The target is a DUF1905 domain-containing protein from Bacteroidota.

Target sequence: MYEFSAKVWQHTTPGGWYFVTLPQDMSKEIKLYFGKQEEGWGRMKVTALIDNYKWSSAIWFDSKSETYVLPVKAEVRKKFNIDANSEINIKLWV

Starting minibinder: MSEEELKKKIHELRHETQFEFIVIIQGFWEQGRDEEADKMEEVMDLVKEVVEKMNPEEKVKALEILLKILVRFRKALEAHHHHHHHHHHQ

Structure prediction before any mutation:
């Protein structure tokens, strides 16, 4: 189980999706221990939790930053009134 | 365009292309459309294989076209999905 706080950012494409970036040291650990589970293009299925709301998702390895990114889907954003620059605390299970 | 500018452009285009693939694949997967997600992953792998063999100028042109295609595809899927969900009642 991993826990972190991150600032939500919106990808620069118009109408782009929202993401958080996992800390780099945490991303390195995840890649080291769970890298065998990565699917094509660095996708790794996870369970995510904010407060008491749990959902199935994936993290994706961004080779530019050498970190994983987690999409923050619209359902979650509406539930917690999340927008760009919101800071959220997330728990992840790989 | 200088070699440095060309290299930077390729890097930016690959990054943008990756994010479009992420959105499309993640969207299919979250809807339980695993077969479509798998097919998009196959497309993504084939594109990477073909593009990697191109010279830098060809890479820029190919990635620019691909990015435009992916953006349009994503928007079309979002429009169709929105209408479908509006009719979905318990």
């Amino acid at each position: 189980m991993y826990e972190f706080s991150a600032k939500v950012w919106q990808h620069t494409t118009p109408g782009g999706w929202y993401f958080v970036t996992l800390p780099q040291d945490m991303s390195k650990e995840i890649k080291l221990y769970f890298g065998k589970q990565e699917e094509g293009w660095g996708r790794m299925k996870v369970t995510a939790l904010i407060d008491n709301y749990k959902w199935s998702s994936a993290i994706w390895f961004d080779s530019k930053s050498e970190t994983y990114v987690l999409p923050v889907k619209a359902e979650v954003r509406k539930k917690f009134n999340i927008d760009a620059n919101s800071e959220i605390n997330i728990k992840l299970w790989v | 365009m200088s070699e440095e500018e060309l290299k930077k452009k390729i890097h930016e285009l690959r990054h943008e292309t990756q994010f479009e693939f992420i959105v499309i694949i993640q969207g299919f997967w979250e809807q339980g459309r695993d077969e479509e997600a798998d097919k998009m992953e196959e497309v993504m792998d084939l594109v990477k294989e073909v593009v990697e063999k191109m010279n830098p100028e060809e890479k820029v042109k190919a990635l620019e076209i691909l990015l435009k295609i992916l953006v349009r595809f994503r928007k079309a899927l979002e429009a169709h999905h929105h209408h479908h969900h509006h009719h979905h009642h318990q």

Every structure and binding outcome here is computed rather than measured.

Q: In the binder's first helix, E16 grazes target H11, T12 and T13, while Q18 rests on target W41 and hydrogen-bonds to the F61 backbone. Would you expect E16Y/Q18N to destabilise the complex?

A: Yes, it is likely destabilised, and the starting design remains the incumbent. The mutant has no reliable pose, and either substitution could be responsible.

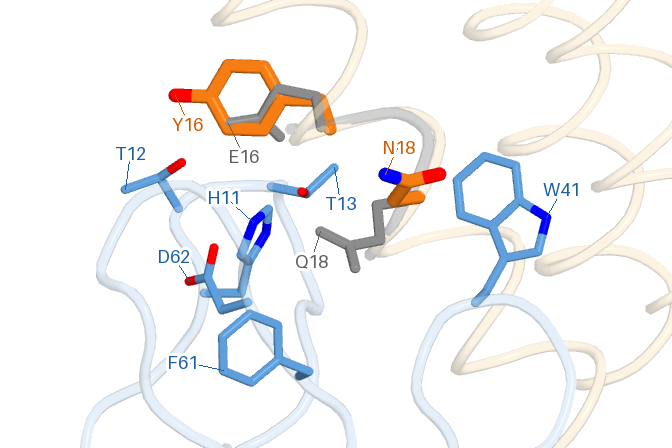
E16Y/Q18N near target H11, T13, W41 and F61, with old side chains gray, new ones orange and target residues blue. In every panel, a dashed line is a polar contact in that particular model; the text counts only contacts that most of the models share.

Q: Would Q18N alone be preferred over the incumbent, whose glutamine reaches target W41 and F61?

A: No, the incumbent is predicted to bind better. Again no convincing pose emerges. Asparagine keeps the amide but is one carbon shorter, perhaps too short to serve both partners.

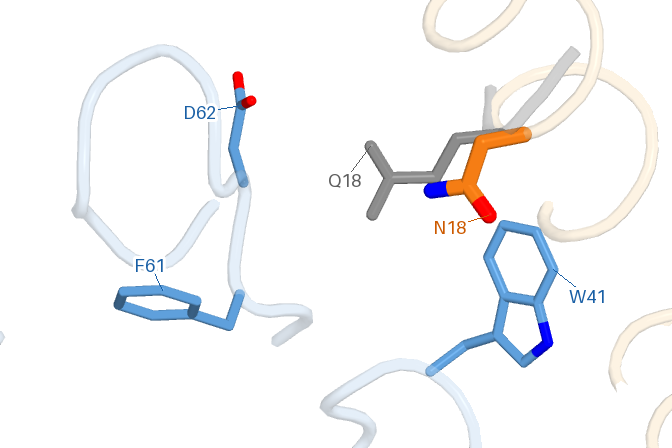
Q18N beside target W41, F61 and D62.

Q: Binder I22, also in helix 1, sits against target F19 and W60, and E16 lies at the interface's edge. Does E16Q/I22Y impair binding?

A: Yes, predicted binding is impaired. Tyrosine's hydroxyl may suit this hydrophobic patch poorly, but with two changes and an uncertain pose, that is a guess.

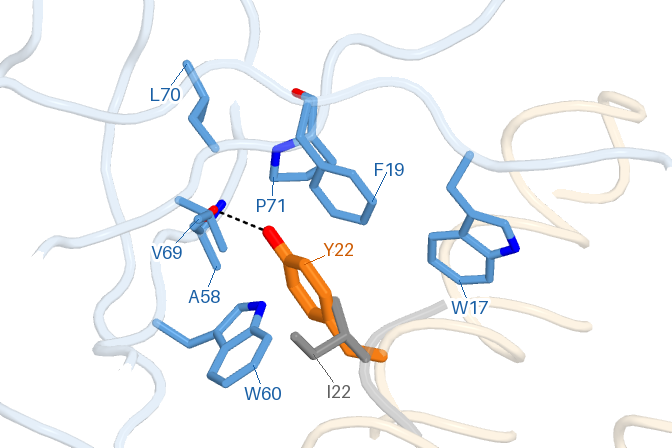
I22Y among target W17, F19, W60 and P71.

Q: The binder's F19 nestles among the target's W9, H11, F19 and V69. Does F19E help, hurt or do neither?

A: It is predicted to be neutral, so the incumbent stays. Glutamate trades that packing for a hydrogen bond to target H11. The pose shifts, binder V23 and E30 make new contacts with target W17, and E30 reaches K73, which may offset the loss.

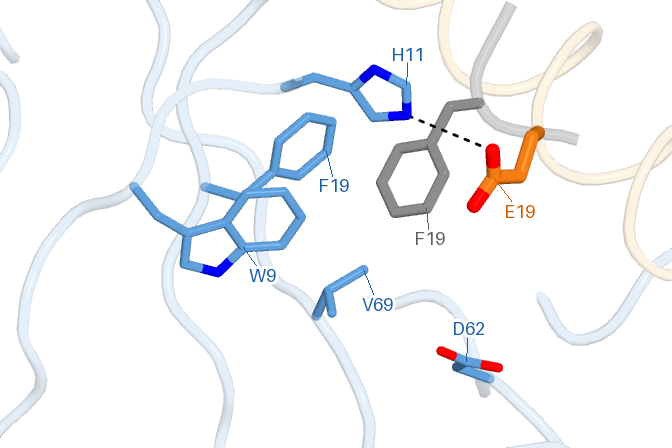
F19E with target W9, H11, F19 and V69.

Q: R74, in the binder's third helix, only brushes target P14 and G15. Is binding tighter, looser or the same with R74V?

A: Looser, by prediction, with no dependable pose. Such faint contacts don't explain the loss, though valine is a poorer helix former than arginine.

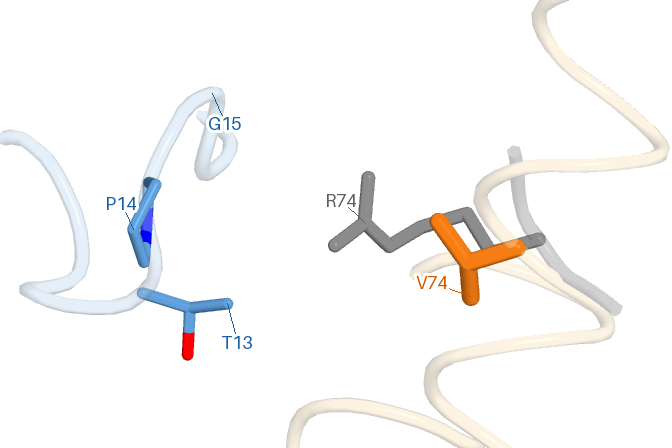
R74V near target T13, P14 and G15.

Q: Back at the binder's peripheral E16 and at I22, which lies on target F19 and W60, should I expect E16S/I22F to leave binding intact or change it?

A: Expect it to stay intact, and the incumbent holds. Serine makes no lasting contact, while phenylalanine keeps the old partners and adds target R43, A58, I59 and P71. The pose shifts, bringing other gains but pulling binder I25 off target W60 and binder M44 off target W41. A ring seems to fit here without any net benefit.

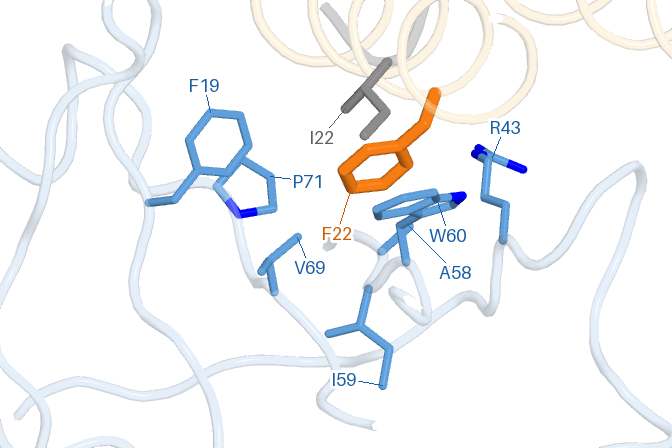
I22F among target F19, R43, A58, W60 and P71.

Q: Further along helix 1, I25 leans on target W60, and E30 skims target S57 and K73. Would you expect I25K/E30R to destabilise the complex?

A: Yes, severely, according to the prediction, which finds no trustworthy pose. Both substitutions bring positive charge toward a face bearing target R43 and K73, and one removes a hydrophobic contact. Either could be costly.

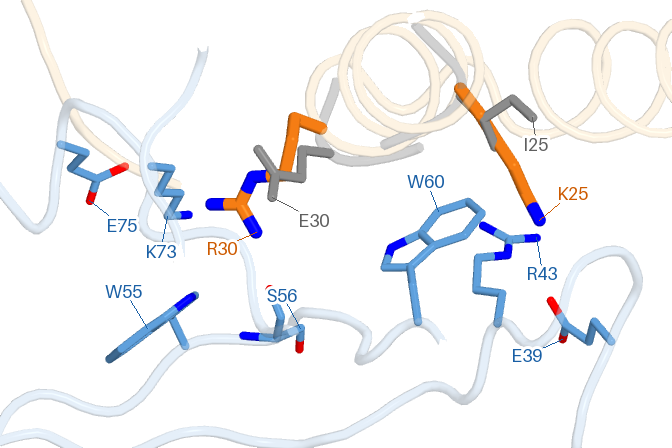
I25K/E30R near target R43, W60 and K73.

Q: E78, in helix 3, makes only glancing contact with target W17. Would E78K be preferred over the incumbent?

A: No, neither is predicted to bind better, and the substitution is set aside. Lysine finds no steady partner, which may explain the tie, although binder M44 and D45 pick up contacts with target G40.

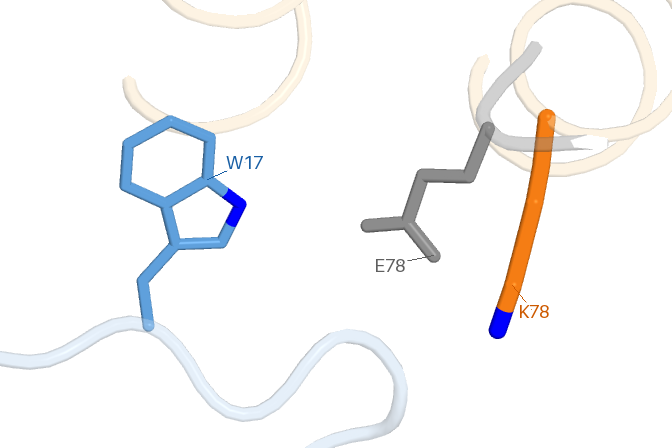
E78K near target W17.

Q: Binder Q18 engages target W41 and F61, and binder R74 lies lightly against P14 and G15. Does Q18E/R74G impair binding?

A: Yes, modelled binding is impaired and the pose is unresolved. Glutamate lacks glutamine's hydrogen-bond donor and puts a negative charge near target D62, while glycine tends to weaken helices. Their effects can't be separated.

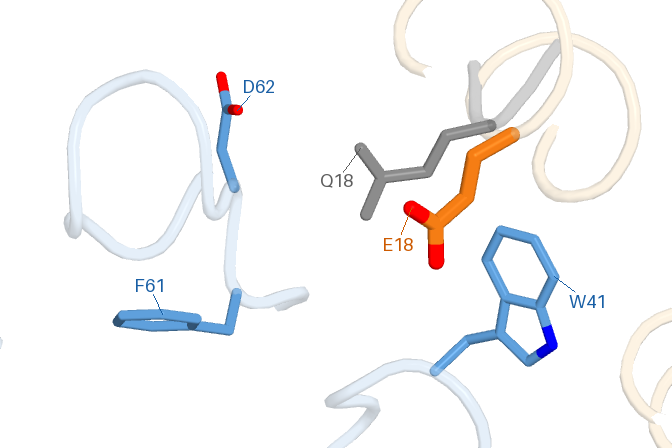
Q18E beside target W41, F61 and D62.

Q: The binder's H11, early in helix 1, touches target K64. How would you rate H11F: helpful, harmful or neutral?

A: It is predicted to help, and becomes the new incumbent. Phenylalanine covers target S63 as well as K64, plausibly giving the lysine's carbon chain a better nonpolar surface. Binder E12 gains a salt bridge to K64, and binder E30 settles against target W17 and K73.

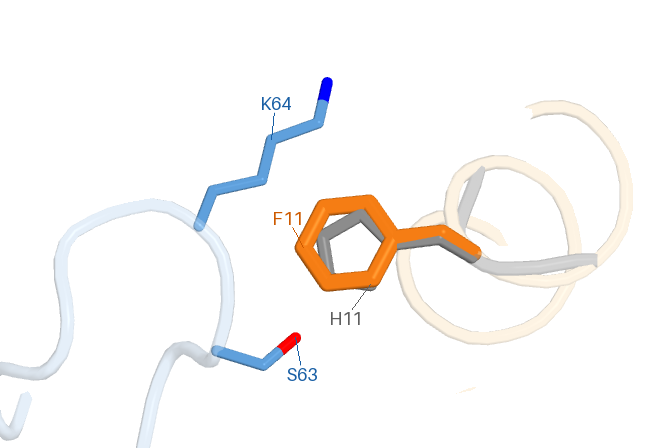
H11F against target S63 and K64.

Q: E41, in helix 2, packs against target R43 and forms a salt bridge with it, but lies near the like-charged E39. H88, in helix 3, has no steady partner. What is the verdict on E41L/H88R: tighter, looser or the same?

A: Looser in the model. Leucine keeps the packing but loses the salt bridge, and binder F21 leaves target W41. Since the new arginine makes no lasting contact, the lost charge pair is the likelier cause.

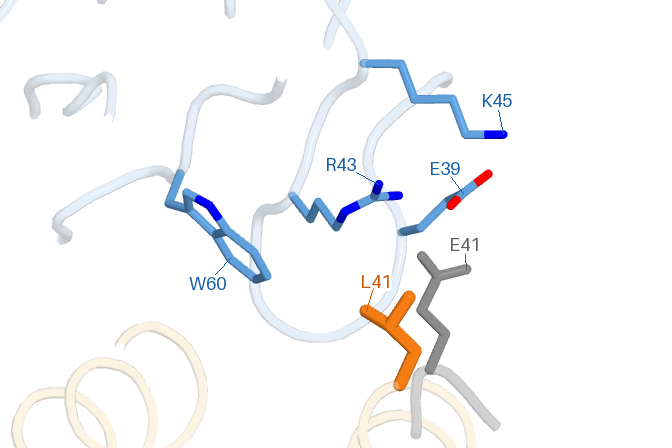
E41L near target E39, R43 and K45.

Q: Binder F19 now touches the target's W9, H11 and F19. M44, in helix 2, packs on target G40, W41 and W60, its backbone hydrogen-bonding to W41. Should I expect F19Y/M44E to change binding?

A: Yes, the prediction changes for the better, and both substitutions join the incumbent. Tyrosine keeps an aromatic ring and adds a hydrogen bond to target D62. Glutamate forms a salt bridge with target R43 and hydrogen-bonds to W60 and the W41 backbone. Each appears to supply polar partners while retaining packing, so neither can take sole credit.

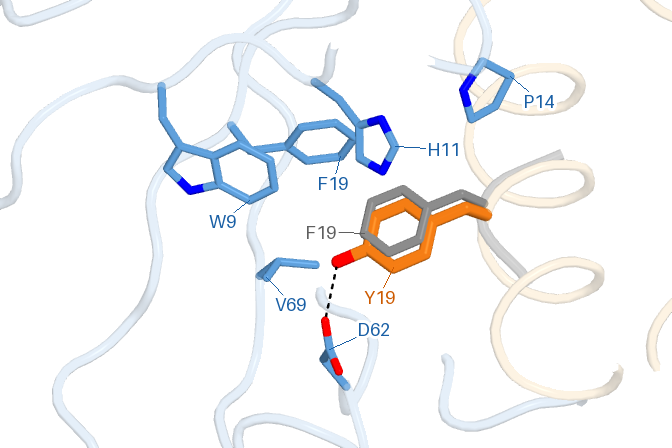
F19Y among target W9, H11, F19 and D62.

Q: V23, in helix 1, rests on target P14 and W17. Would you expect V23E to destabilise the complex?

A: No, the complex is likely stabilised, and V23E is carried forward. Glutamate still lies on W17 and now hydrogen-bonds to its backbone. That bond, out of a valine side chain's power, apparently outweighs the binder's lost packing on P14.

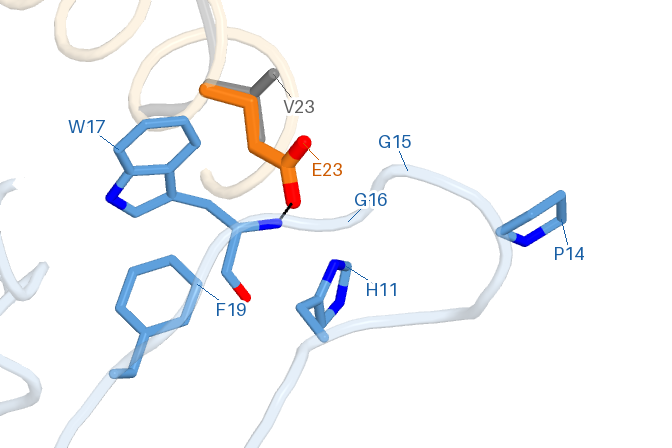
V23E beside target P14, G16 and W17.

Q: In helix 1, R14 lies on target W41, while E30 contacts target W17, K73 and A74 and hydrogen-bonds to the A74 backbone. Would R14S/E30D be preferred over the incumbent?

A: No, the incumbent is predicted to bind far better. Serine loses W41, and aspartate hardly reaches K73. As the pose shifts, binder W29 leaves target W60, and binder E41 loses a salt bridge to target K45. Both replacements are probably too short.

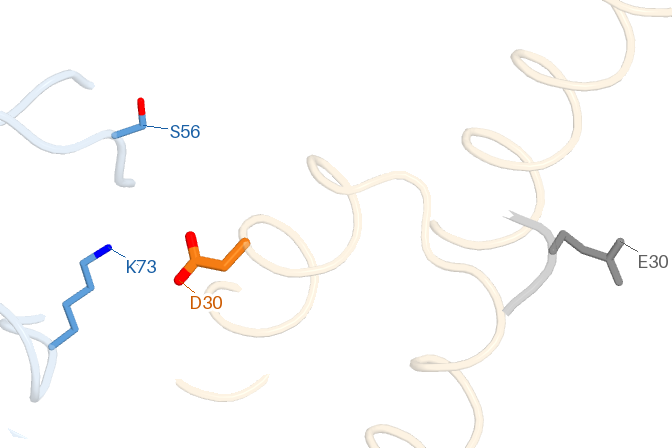
E30D near target S56 and K73.

Q: Binder R14 packs against target W41, which V51 in helix 2 merely grazes. Does R14S/V51L impair binding?

A: Yes, predicted binding is badly impaired, and no clear pose is found. A second large loss involving R14S suggests that arginine's cover of W41 matters, though leucine may contribute.

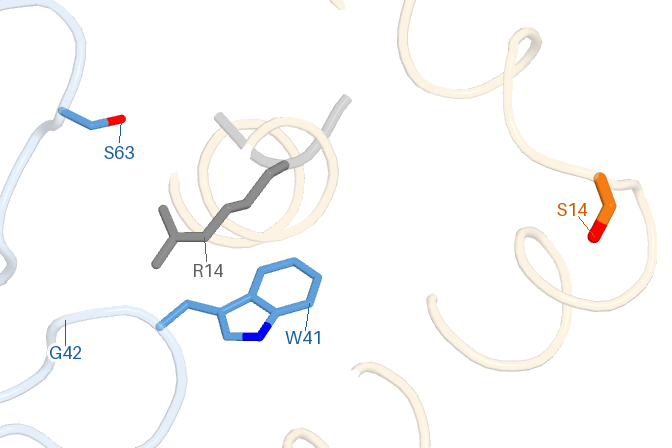
R14S near target W41, G42 and S63.

Q: D45, in helix 2, hydrogen-bonds to the target's G40 backbone and forms a salt bridge with R43, close to the like-charged E39. Binder E78 just brushes target G15. Would you rate D45S/E78K helpful, harmful or neutral?

A: Helpful, the model says, and the incumbent takes both. Serine keeps the G40 bond and hydrogen-bonds to R43, presumably without being repelled by E39. Lysine bonds to the G15 backbone, and binder E23 gains contacts with target T13 and W17, though binder Y19 loses some packing. E78K alone was neutral earlier, but it had no partner in that design, so the credit is uncertain.

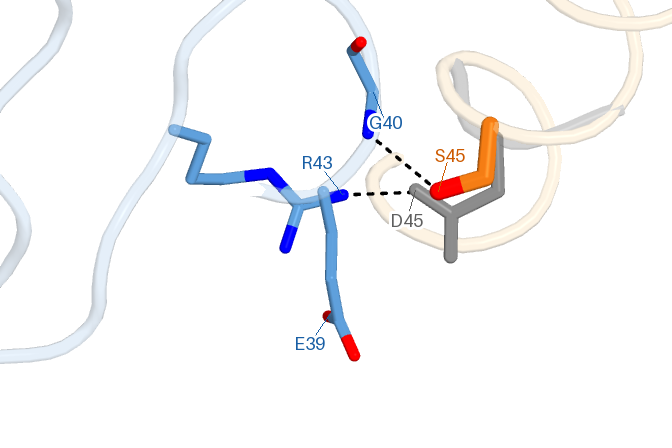
D45S beside target E39, G40 and R43.

Q: Binder E30 still spans target W17, K73 and A74, while E42 in helix 2 has no regular contact. Is binding tighter, looser or the same with E30D/E42K?

A: Much looser, by prediction. Aspartate keeps only W17, lysine finds no partner, and binder E23 and E44 lose some of their contacts. E30D is never tested alone, but both mutants carrying it fare very poorly, suggesting that this site needs glutamate's length.

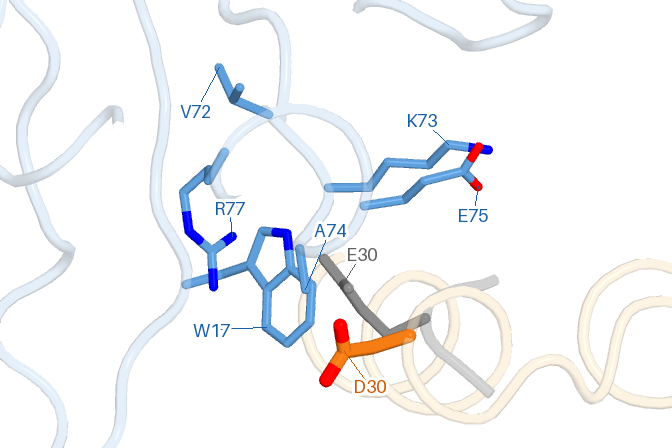
E30D near target W17, K73 and A74.

The best design overall carries H11F/F19Y/V23E/M44E/D45S/E78K. It has a confidently modelled interface and is predicted to bind far better than the start.

Final sequence: MSEEELKKKIFELRHETQYEFIEIIQGFWEQGRDEEADKMEEVESLVKEVVEKMNPEEKVKALEILLKILVRFRKALKAHHHHHHHHHHQ

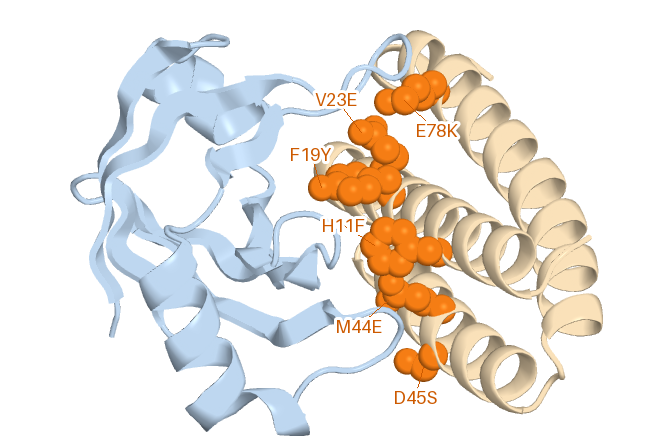
The final complex, with the target pale blue, the binder pale orange and the substituted side chains as orange spheres.

So what does this target want? The predictions favor a first helix that lays hydrophobic side chains on the target's exposed surface: binder F11 on target S63 and K64, I22 on F19 and W60, and I25 and W29 on W60. Binder R14 and Q18 cover target W41, with Q18 also bonding to the target's backbone.

Around that core, they favor polar groups with a partner in reach. Binder Y19 bonds to target D62, and glutamates at binder positions 23 and 30 meet the backbone of target W17 and A74. In helix 2, binder E41 and E44 pair with target R43, while neutral S45 suits the spot near E39. From helix 3, R74 and K78 bond to the target's T13 and G15.

The predictions argue against shortening binder residue 18, replacing R74 with a small side chain, and probably against shortening 14 or 30 or removing the charge at 41. Adding positive charge at 25 and 30 together is best avoided, and extra bulk at 22 shows no benefit.